# Fitting a minibinder to a YbaK domain

How can a helical binder grip a surface that mixes hydrophobic side chains, charges and exposed loop backbone? Burying hydrocarbon generally pays, but polar groups that lose their water need new partners. The target here is a YbaK/aminoacyl-tRNA synthetase-associated domain-containing protein from Chloroflexota.

Target: MNKAKFIEDTVKSTLESLAIEYEWIEVDPDFADTASFCKKYGFGMDKSGNTIILASKRGEKKYSACIVLGTDRLDVNKKVRDLMGVSRLSFANTDEIMYLTGMMVGGVTPFGLPNSLPIYIDATIMSKDYVILGGGSRSGKIKISPSALLNIRSAKVIEGLSMPTTS

Starting 86-residue binder: MADKEIKEAREYLLYNFELFEKFYKASKNPKTKKILAKLFLERVEIYEARFEEIKKESGKDSKSKEAKKLEKLIKKIKAELKKAAK

This is the structural model for those sequences.
Amino acid sequence: MNKAKFIEDTVKSTLESLAIEYEWIEVDPDFADTASFCKKYGFGMDKSGNTIILASKRGEKKYSACIVLGTDRLDVNKKVRDLMGVSRLSFANTDEIMYLTGMMVGGVTPFGLPNSLPIYIDATIMSKDYVILGGGSRSGKIKISPSALLNIRSAKVIEGLSMPTTS
Amino acid sequence: MADKEIKEAREYLLYNFELFEKFYKASKNPKTKKILAKLFLERVEIYEARFEEIKKESGKDSKSKEAKKLEKLIKKIKAELKKAAK
């Protein structure tokens, strides 16, 4: 509970230091995952982003953060692997996510991440009028313009980071 | 009020540093050790920036015993991480 406040305040501080306008959405922690959030609060999964932490499995340890829409699947086996220059990847486990981000699973957000952590943004996000992202904890989310993501120095917009669910 | 928030911030930083040490000690790859230290150092710098904002918002409370404890902890952790990241 107290840890959630410090996490959220760090995210808000990062946004405010970048002069980013945002709306904070209070969230019931039981509904923090993207699908549950969208259903309960009446938002579209095509307007909600997942921030996914990936870890290399062999050799030198490498990490990245990838942002894709809730309607899409991250192309881990080809696109992210190639971007990171590694042979094998896995999703970061809960301890790695906490160590890397200081954020809760279900609340990971690109605002407040280390500069040396590469951030890859699926280009489809940039076409939206707004996007809802994690707020660091399970108790809040942020609603922002996608252009706000371009204020993150380490972030790159990537064509084809996600895979279509049907094609 | 500021002191309670600062004390909780110090406890959170200690928790995260203990987690870092666990991952750092478990790694057998020297390059991985440097990467872990660099990433955590940058996290501590983000946390430090939030603490500086709290000090500015708190005014005179920025000189409290709790604020000095957190300042000392941040300085110690950063020094260790800078050596480990090199």

All structures are predicted, and each effect on binding is judged from a model's assessment of the interface, not measured. Every mutant is built from and compared with the incumbent, the best design so far. Residues are the binder's unless assigned to the target.

## Mutant 1

Problem: What does Glu5→Ile/Phe20→Met/Leu39→Trp do?

Solution: The modelled interaction gets much weaker. Position 5 leaves target Phe6, and position 20 nearly loses target Tyr99. Trp39 keeps leucine's partners, including target Tyr63, Leu100 and Pro114, but its bulk may displace the second helix, whose Lys31 and Thr32 lose contacts.

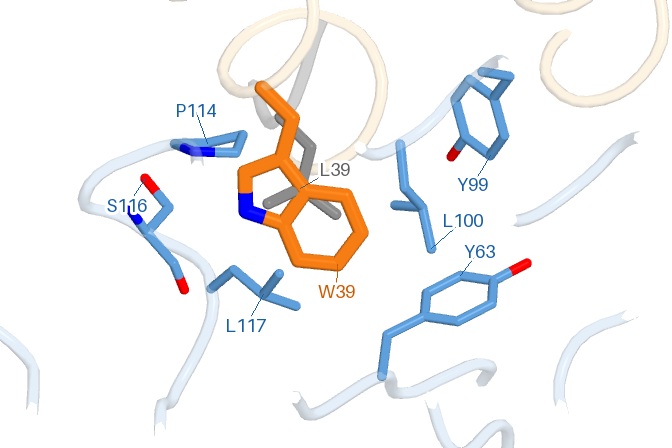
Leu39→Trp near target Tyr63, Leu100 and Pro114, with the old side chain gray, the new orange and target residues blue. Here and below, any dashes link polar atoms that lie close in one sampled model; the text follows the consensus of the predictions, so the two can differ.

## Mutant 2

Problem: How does Glu8→Leu/Phe23→Leu fare?

Solution: The pair is predicted to be harmless, and the incumbent stays. Position 8 trades target Asn2 for Met1 and Phe6. Leu23 loses target Asp95 but retains Glu96 and Tyr99, so a ring seems optional here.

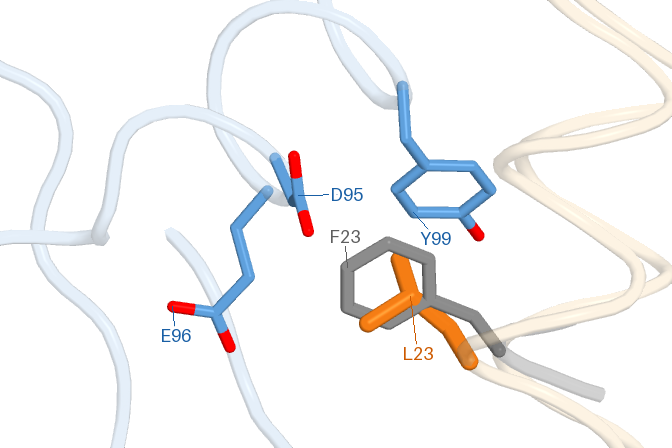
Phe23→Leu beside target Asp95, Glu96 and Tyr99.

## Mutant 3

Problem: What follows from Glu8→Asp/Leu36→Ser/Leu39→Asn?

Solution: Predicted binding holds steady, without replacing the incumbent. Asp8 slips from target Asn2, and both leucine sites shed packing. New hydrogen bonds may compensate: Ser36 to target Tyr99, and Asn39 to target Ser116.

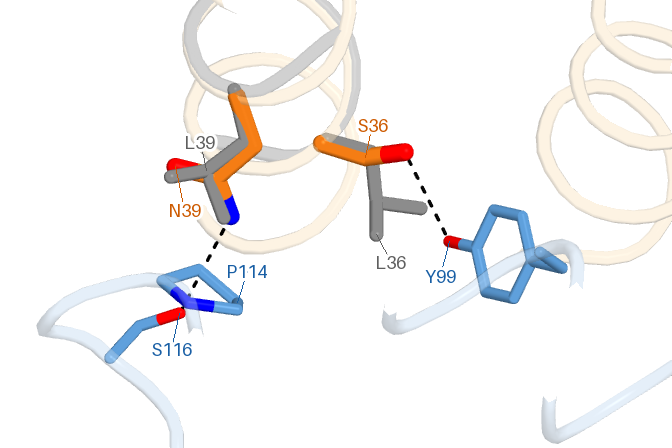
Leu39→Asn/Leu36→Ser near target Tyr99, Pro114 and Ser116, with the old binder overlaid on the new pose.

## Mutant 4

Problem: What is the effect of Ala9→Val/Leu36→Met?

Solution: The model finds binding far less likely. Val9 still meets target Phe6, while position 36 keeps its packing on target Tyr99 but loses a backbone hydrogen bond. Phe40 also leaves that tyrosine. Branched valine may crowd the interface, though neither change is isolated.

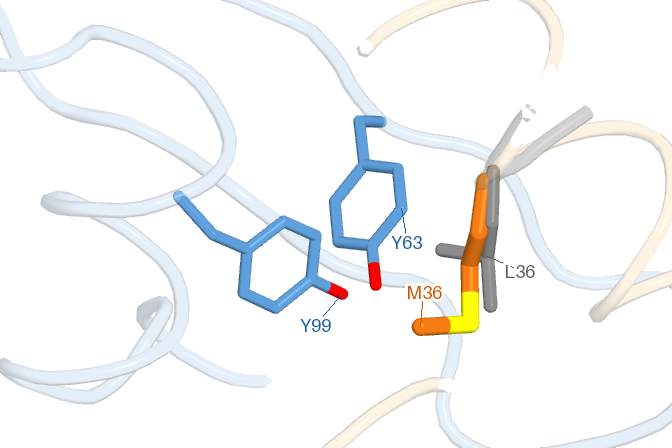
Leu36→Met beside target Tyr63 and Tyr99.

## Mutant 5

Problem: Does Tyr15→Ser/Ile35→Lys matter?

Solution: The modelled interaction is about as strong, so the incumbent remains. Position 15 gives up target Met98, while position 35 replaces packing on target Glu60 with a salt bridge. These effects may cancel, or both be small.

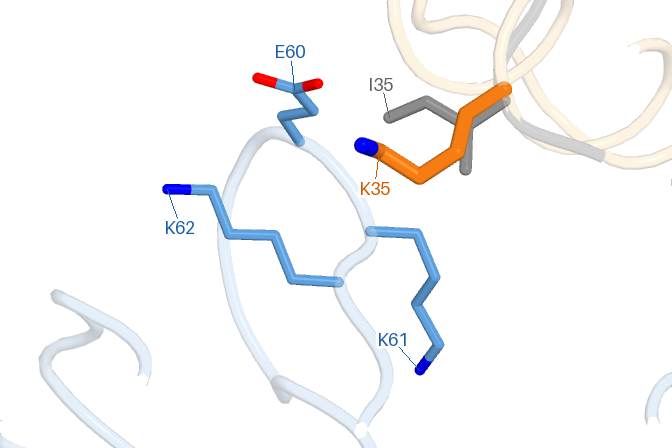
Ile35→Lys near target Glu60 and Lys61.

## Mutant 6

Problem: What comes of Thr32→Ser/Leu36→Pro/Glu42→Gly?

Solution: The combination is predicted to be harmful. Ser32 loses threonine's hydrogen bond to target Lys61, and Pro36, a likely helix breaker, leaves target Tyr99. Gly42 cannot replace glutamate's hydrogen bonds to target Asn115 and Ser116.

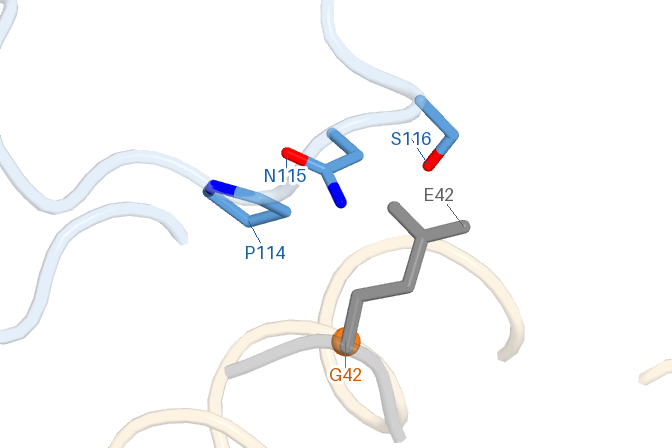
Glu42→Gly beside target Pro114, Asn115 and Ser116.

## Mutant 7

Problem: How does Thr32→His/Leu39→Trp/Ile46→Leu compare?

Solution: Binding becomes less likely, by the model. His32 lacks the hydrogen bond to target Lys61, and position 46 loses target Leu113. Trp39 hydrogen-bonds to target Ser116, but neighbouring Arg43 loses target Leu100 and Pro114, again suggesting crowding.

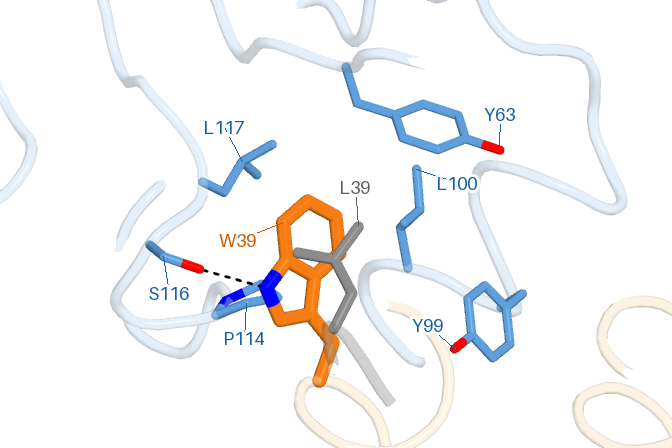
Leu39→Trp among target Tyr63, Leu100, Pro114 and Ser116.

## Mutant 8

Problem: What happens with Ala9→Phe/Asn16→Gln/Glu42→Ile?

Solution: The modelled interaction weakens sharply. No reliable arrangement emerges, so new contacts cannot explain it. Phenylalanine may not fit where alanine met target Phe6, and isoleucine's side chain cannot hydrogen-bond as Glu42 does. Gln16's part is unclear.

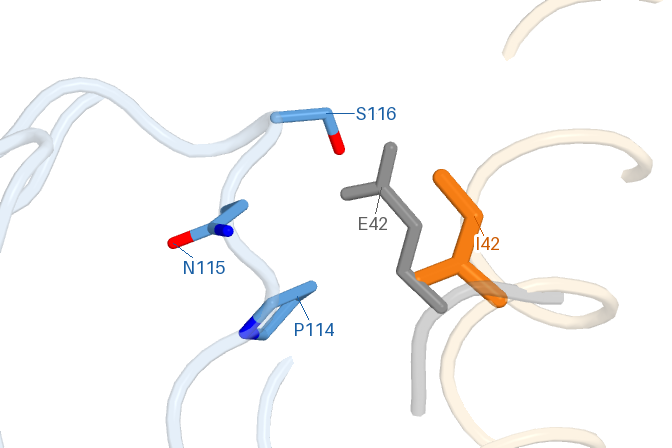
Glu42→Ile with target Pro114, Asn115 and Ser116.

## Mutant 9

Problem: Where does Ile35→Gln/Arg43→Ser/Arg50→His lead?

Solution: Predicted binding weakens. Gln35 leaves target Glu60, and His50 forfeits arginine's salt bridge to target Asp9. Arg43 reaches the backbone of target Met98 and Tyr99 and lies against Leu100, Thr101 and Pro114; short serine manages only a bond to the Leu100 backbone.

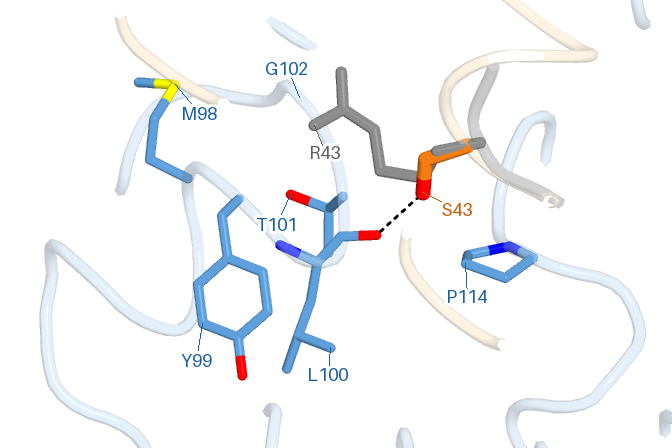
Arg43→Ser near target Met98, Tyr99, Leu100 and Pro114.

## Mutant 10

Problem: What does Ala9→Gly/Ile35→Leu bring?

Solution: The modelled interaction gets stronger, and this mutant becomes the incumbent. Position 35 moves from charged target Glu60 to aromatic Tyr63, a more natural partner for hydrocarbon. Gly9 only grazes target Phe6, perhaps making room for Tyr12 and Phe51, which now contact it. Either change could be responsible.

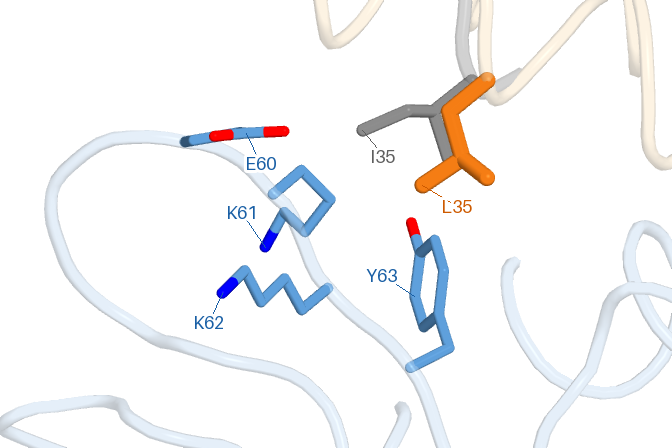
Ile35→Leu near target Glu60 and Tyr63.

## Mutant 11

Problem: What results from Glu8→Asp/Asn16→Leu/Ala49→Lys?

Solution: The set is predicted to be helpful and is carried forward as the incumbent. Asp8 settles against target Asn2. Leu16 offers a hydrophobic match for target Met98, which asparagine only brushed. Lys49 reaches target Ser17 with a hydrogen bond, where alanine had no lasting contact. The credit cannot be divided.

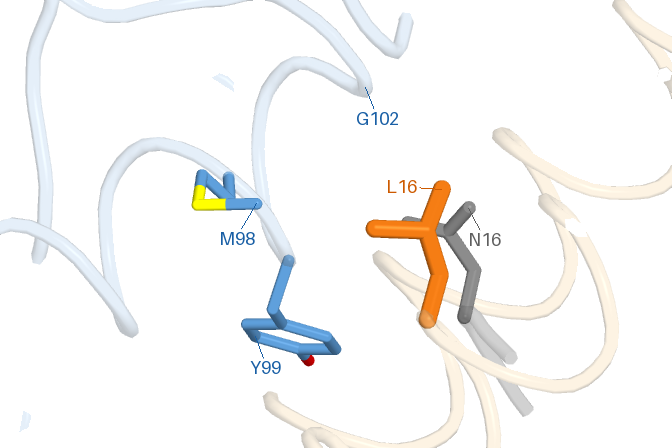
Asn16→Leu beside target Met98, Tyr99 and Gly102.

## Mutant 12

Problem: How does the model judge Lys31→Arg/Leu39→Lys?

Solution: It finds binding less likely. Arg31 turns a contact with target Glu60 into a salt bridge. Lys39 hydrogen-bonds to target Ser116 but abandons Tyr63, Pro114 and Leu117. Since asparagine was tolerated here, charge or length may matter more than polarity.

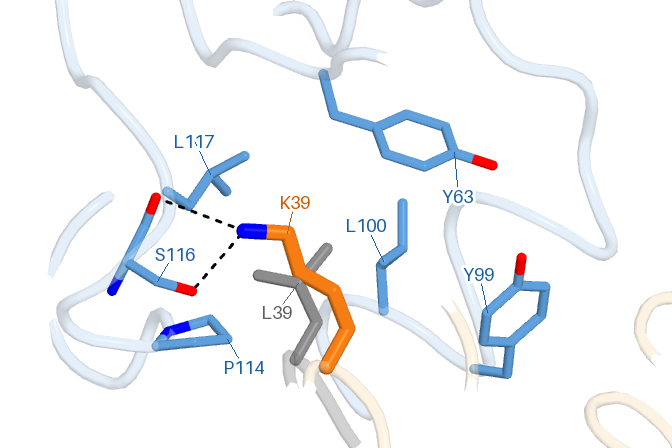
Leu39→Lys among target Tyr63, Leu100, Ser116 and Leu117.

## Mutant 13

Problem: What about Leu35→Phe/Leu36→Ile?

Solution: The changes are predicted to be harmless, and the incumbent stands. Both positions loosen their hold on target Tyr63, and position 36 on Tyr99 too. The contacts do not explain why this costs so little.

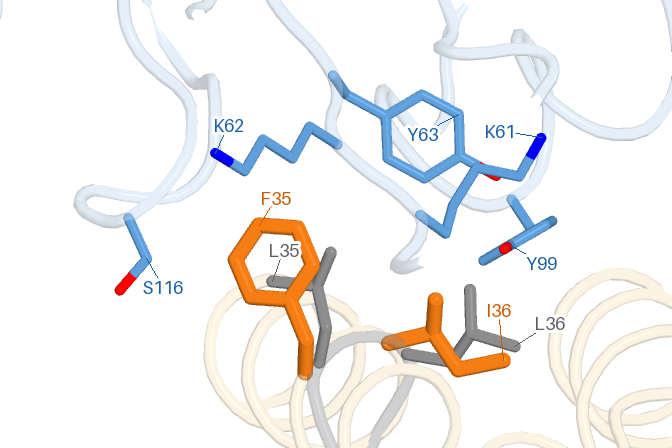
Leu35→Phe/Leu36→Ile near target Tyr63 and Tyr99.

## Mutant 14

Problem: What does Asp8→Lys/Arg43→Phe/Glu53→Tyr do?

Solution: The model predicts severe harm. Lys8 retains target Asn2, but position 53 loses its hydrogen bond to target Ser13. Phe43 still covers target Thr101 and Gly102 yet cannot donate arginine's hydrogen bonds to the target's Thr101 and Gly112 backbone, possibly leaving those groups unsatisfied.

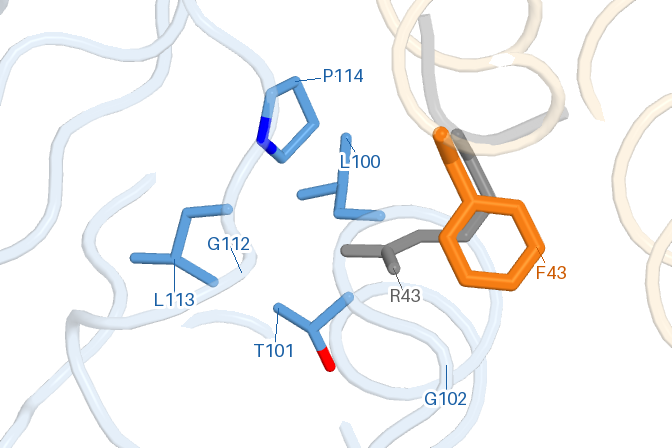
Arg43→Phe near target Thr101, Gly102 and Gly112.

## Mutant 15

Problem: How does Thr32→Ser/Glu42→Gly/Tyr47→Phe fare?

Solution: The modelled interaction gets weaker. Ser32 preserves threonine's contacts, but Gly42 again loses target Asn115 and Ser116. Phe47, lacking a hydroxyl, drops the hydrogen bond to target Gly102, along with packing on target Thr10.

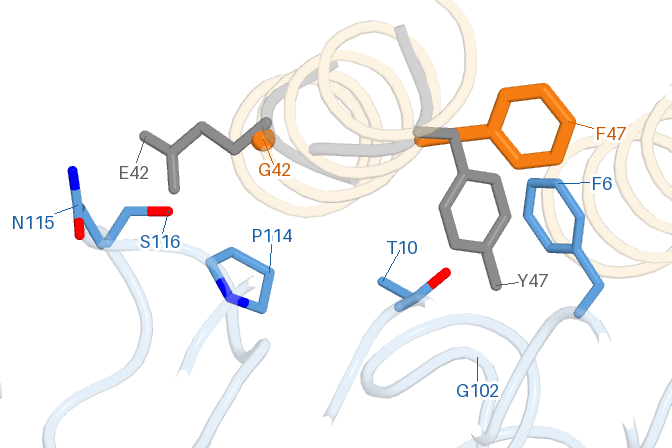
Glu42→Gly/Tyr47→Phe with target Thr10, Gly102, Asn115 and Ser116.

## Mutant 16

Problem: What follows from Thr32→Ser/Phe40→Met?

Solution: Binding is about equally likely, by the model, and the incumbent is kept. Ser32 retains the bond to target Lys61, and Met40 takes over phenylalanine's contact with target Tyr99. Tyr47's hydrogen bond also disappears, which points toward Gly42 as the previous mutant's main liability.

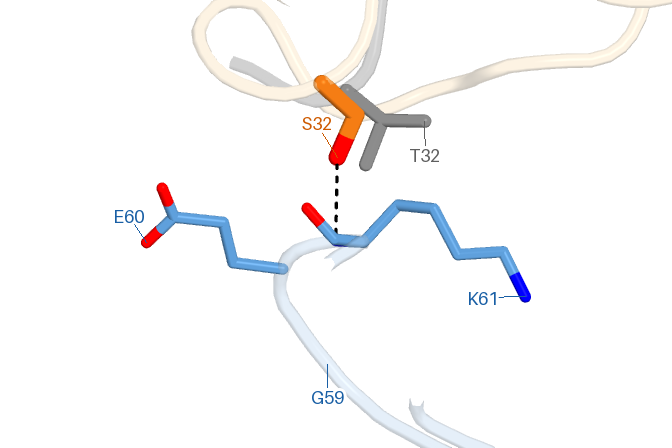
Thr32→Ser beside target Gly59, Glu60 and Lys61.

## Mutant 17

Problem: What comes of Leu16→Ala/Phe23→Tyr/Glu42→Ser?

Solution: Predicted binding falls steeply. Ala16 relinquishes target Met98, and Ser42 keeps glutamate's bond to target Asn115 but loses Ser116. Tyr23 adds a hydrogen bond to target Asn93, apparently too little to compensate.

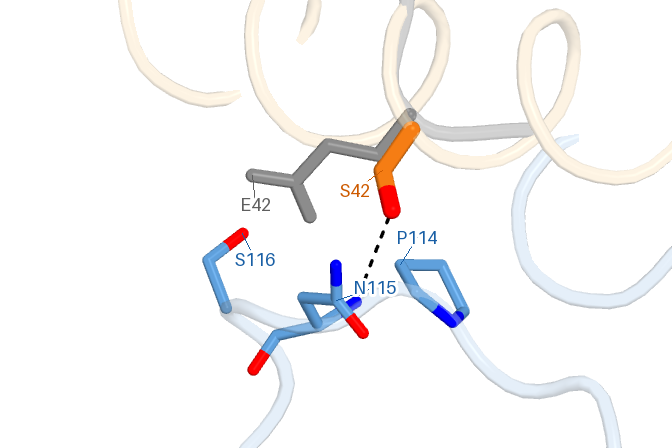
Glu42→Ser beside target Pro114, Asn115 and Ser116.

## Mutant 18

Problem: Does Glu11→Gln/Tyr12→Phe/Leu35→Tyr matter?

Solution: The modelled interaction hardly shifts, leaving the incumbent in place. Position 11 stays peripheral. Phe12 loses the hydrogen bond to target Gly102 but spreads onto target Met1, Phe6 and Met98. Tyr35 exchanges target Tyr63 for Lys61, Lys62 and a bond to Ser116's backbone. Gains plausibly balance losses.

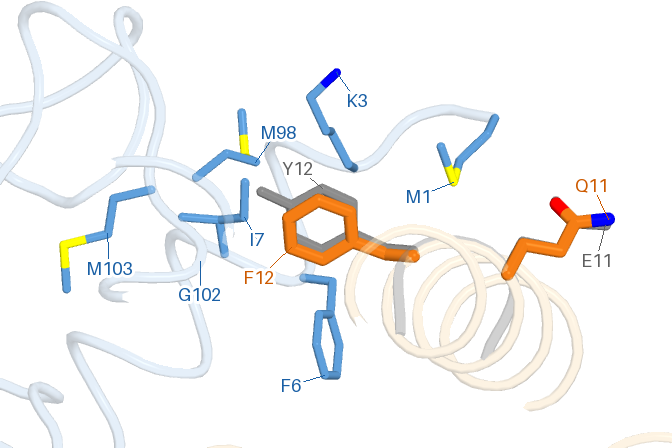
Tyr12→Phe/Glu11→Gln near target Met1, Phe6, Met98 and Gly102.

## The resulting design

Mutant 11 is best overall, carrying Glu8→Asp/Ala9→Gly/Asn16→Leu/Ile35→Leu/Ala49→Lys. Its interface is confidently modelled, and it is predicted to bind better than the start.

Final binder: MADKEIKDGREYLLYLFELFEKFYKASKNPKTKKLLAKLFLERVEIYEKRFEEIKKESGKDSKSKEAKKLEKLIKKIKAELKKAAK

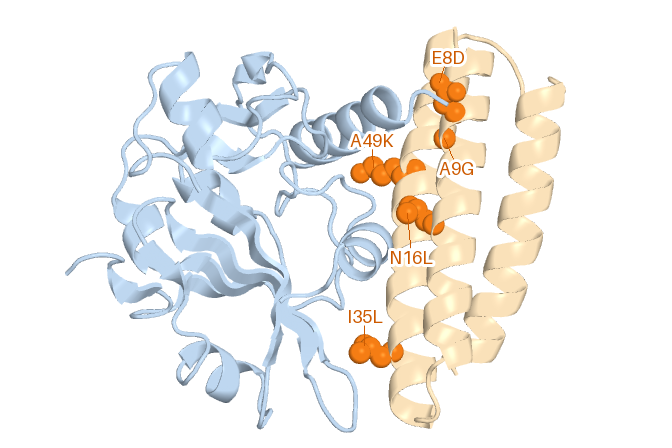
The final complex, with the target pale blue, the binder pale orange and changed side chains as orange spheres.

## What this target wants

Because changes come in groups, these preferences are inferences. The predictions favor long polar side chains facing the target's loops: Glu42 for target Asn115 and Ser116, and Arg43 for the backbone around target Thr101. Every mutant replacing either fares worse. They also support Lys49, Arg50 and Glu53, which meet target Ser17, Asp9 and Ser13, respectively.

For packing, the predictions favor leucine at 16 against target Met98, at 35 and 36 against target Tyr63, and at 39 between target Leu100 and Pro114. Position 12 suits an aromatic ring, 32 a small hydroxyl side chain, and 9 a minimal residue beside target Phe6. Positions 8, 15, 23, 35 and 40 allow alternatives.

The predictions argue against bulk at 9, tryptophan or lysine at 39, methionine or proline at 36, and short or hydrophobic replacements at 42 and 43.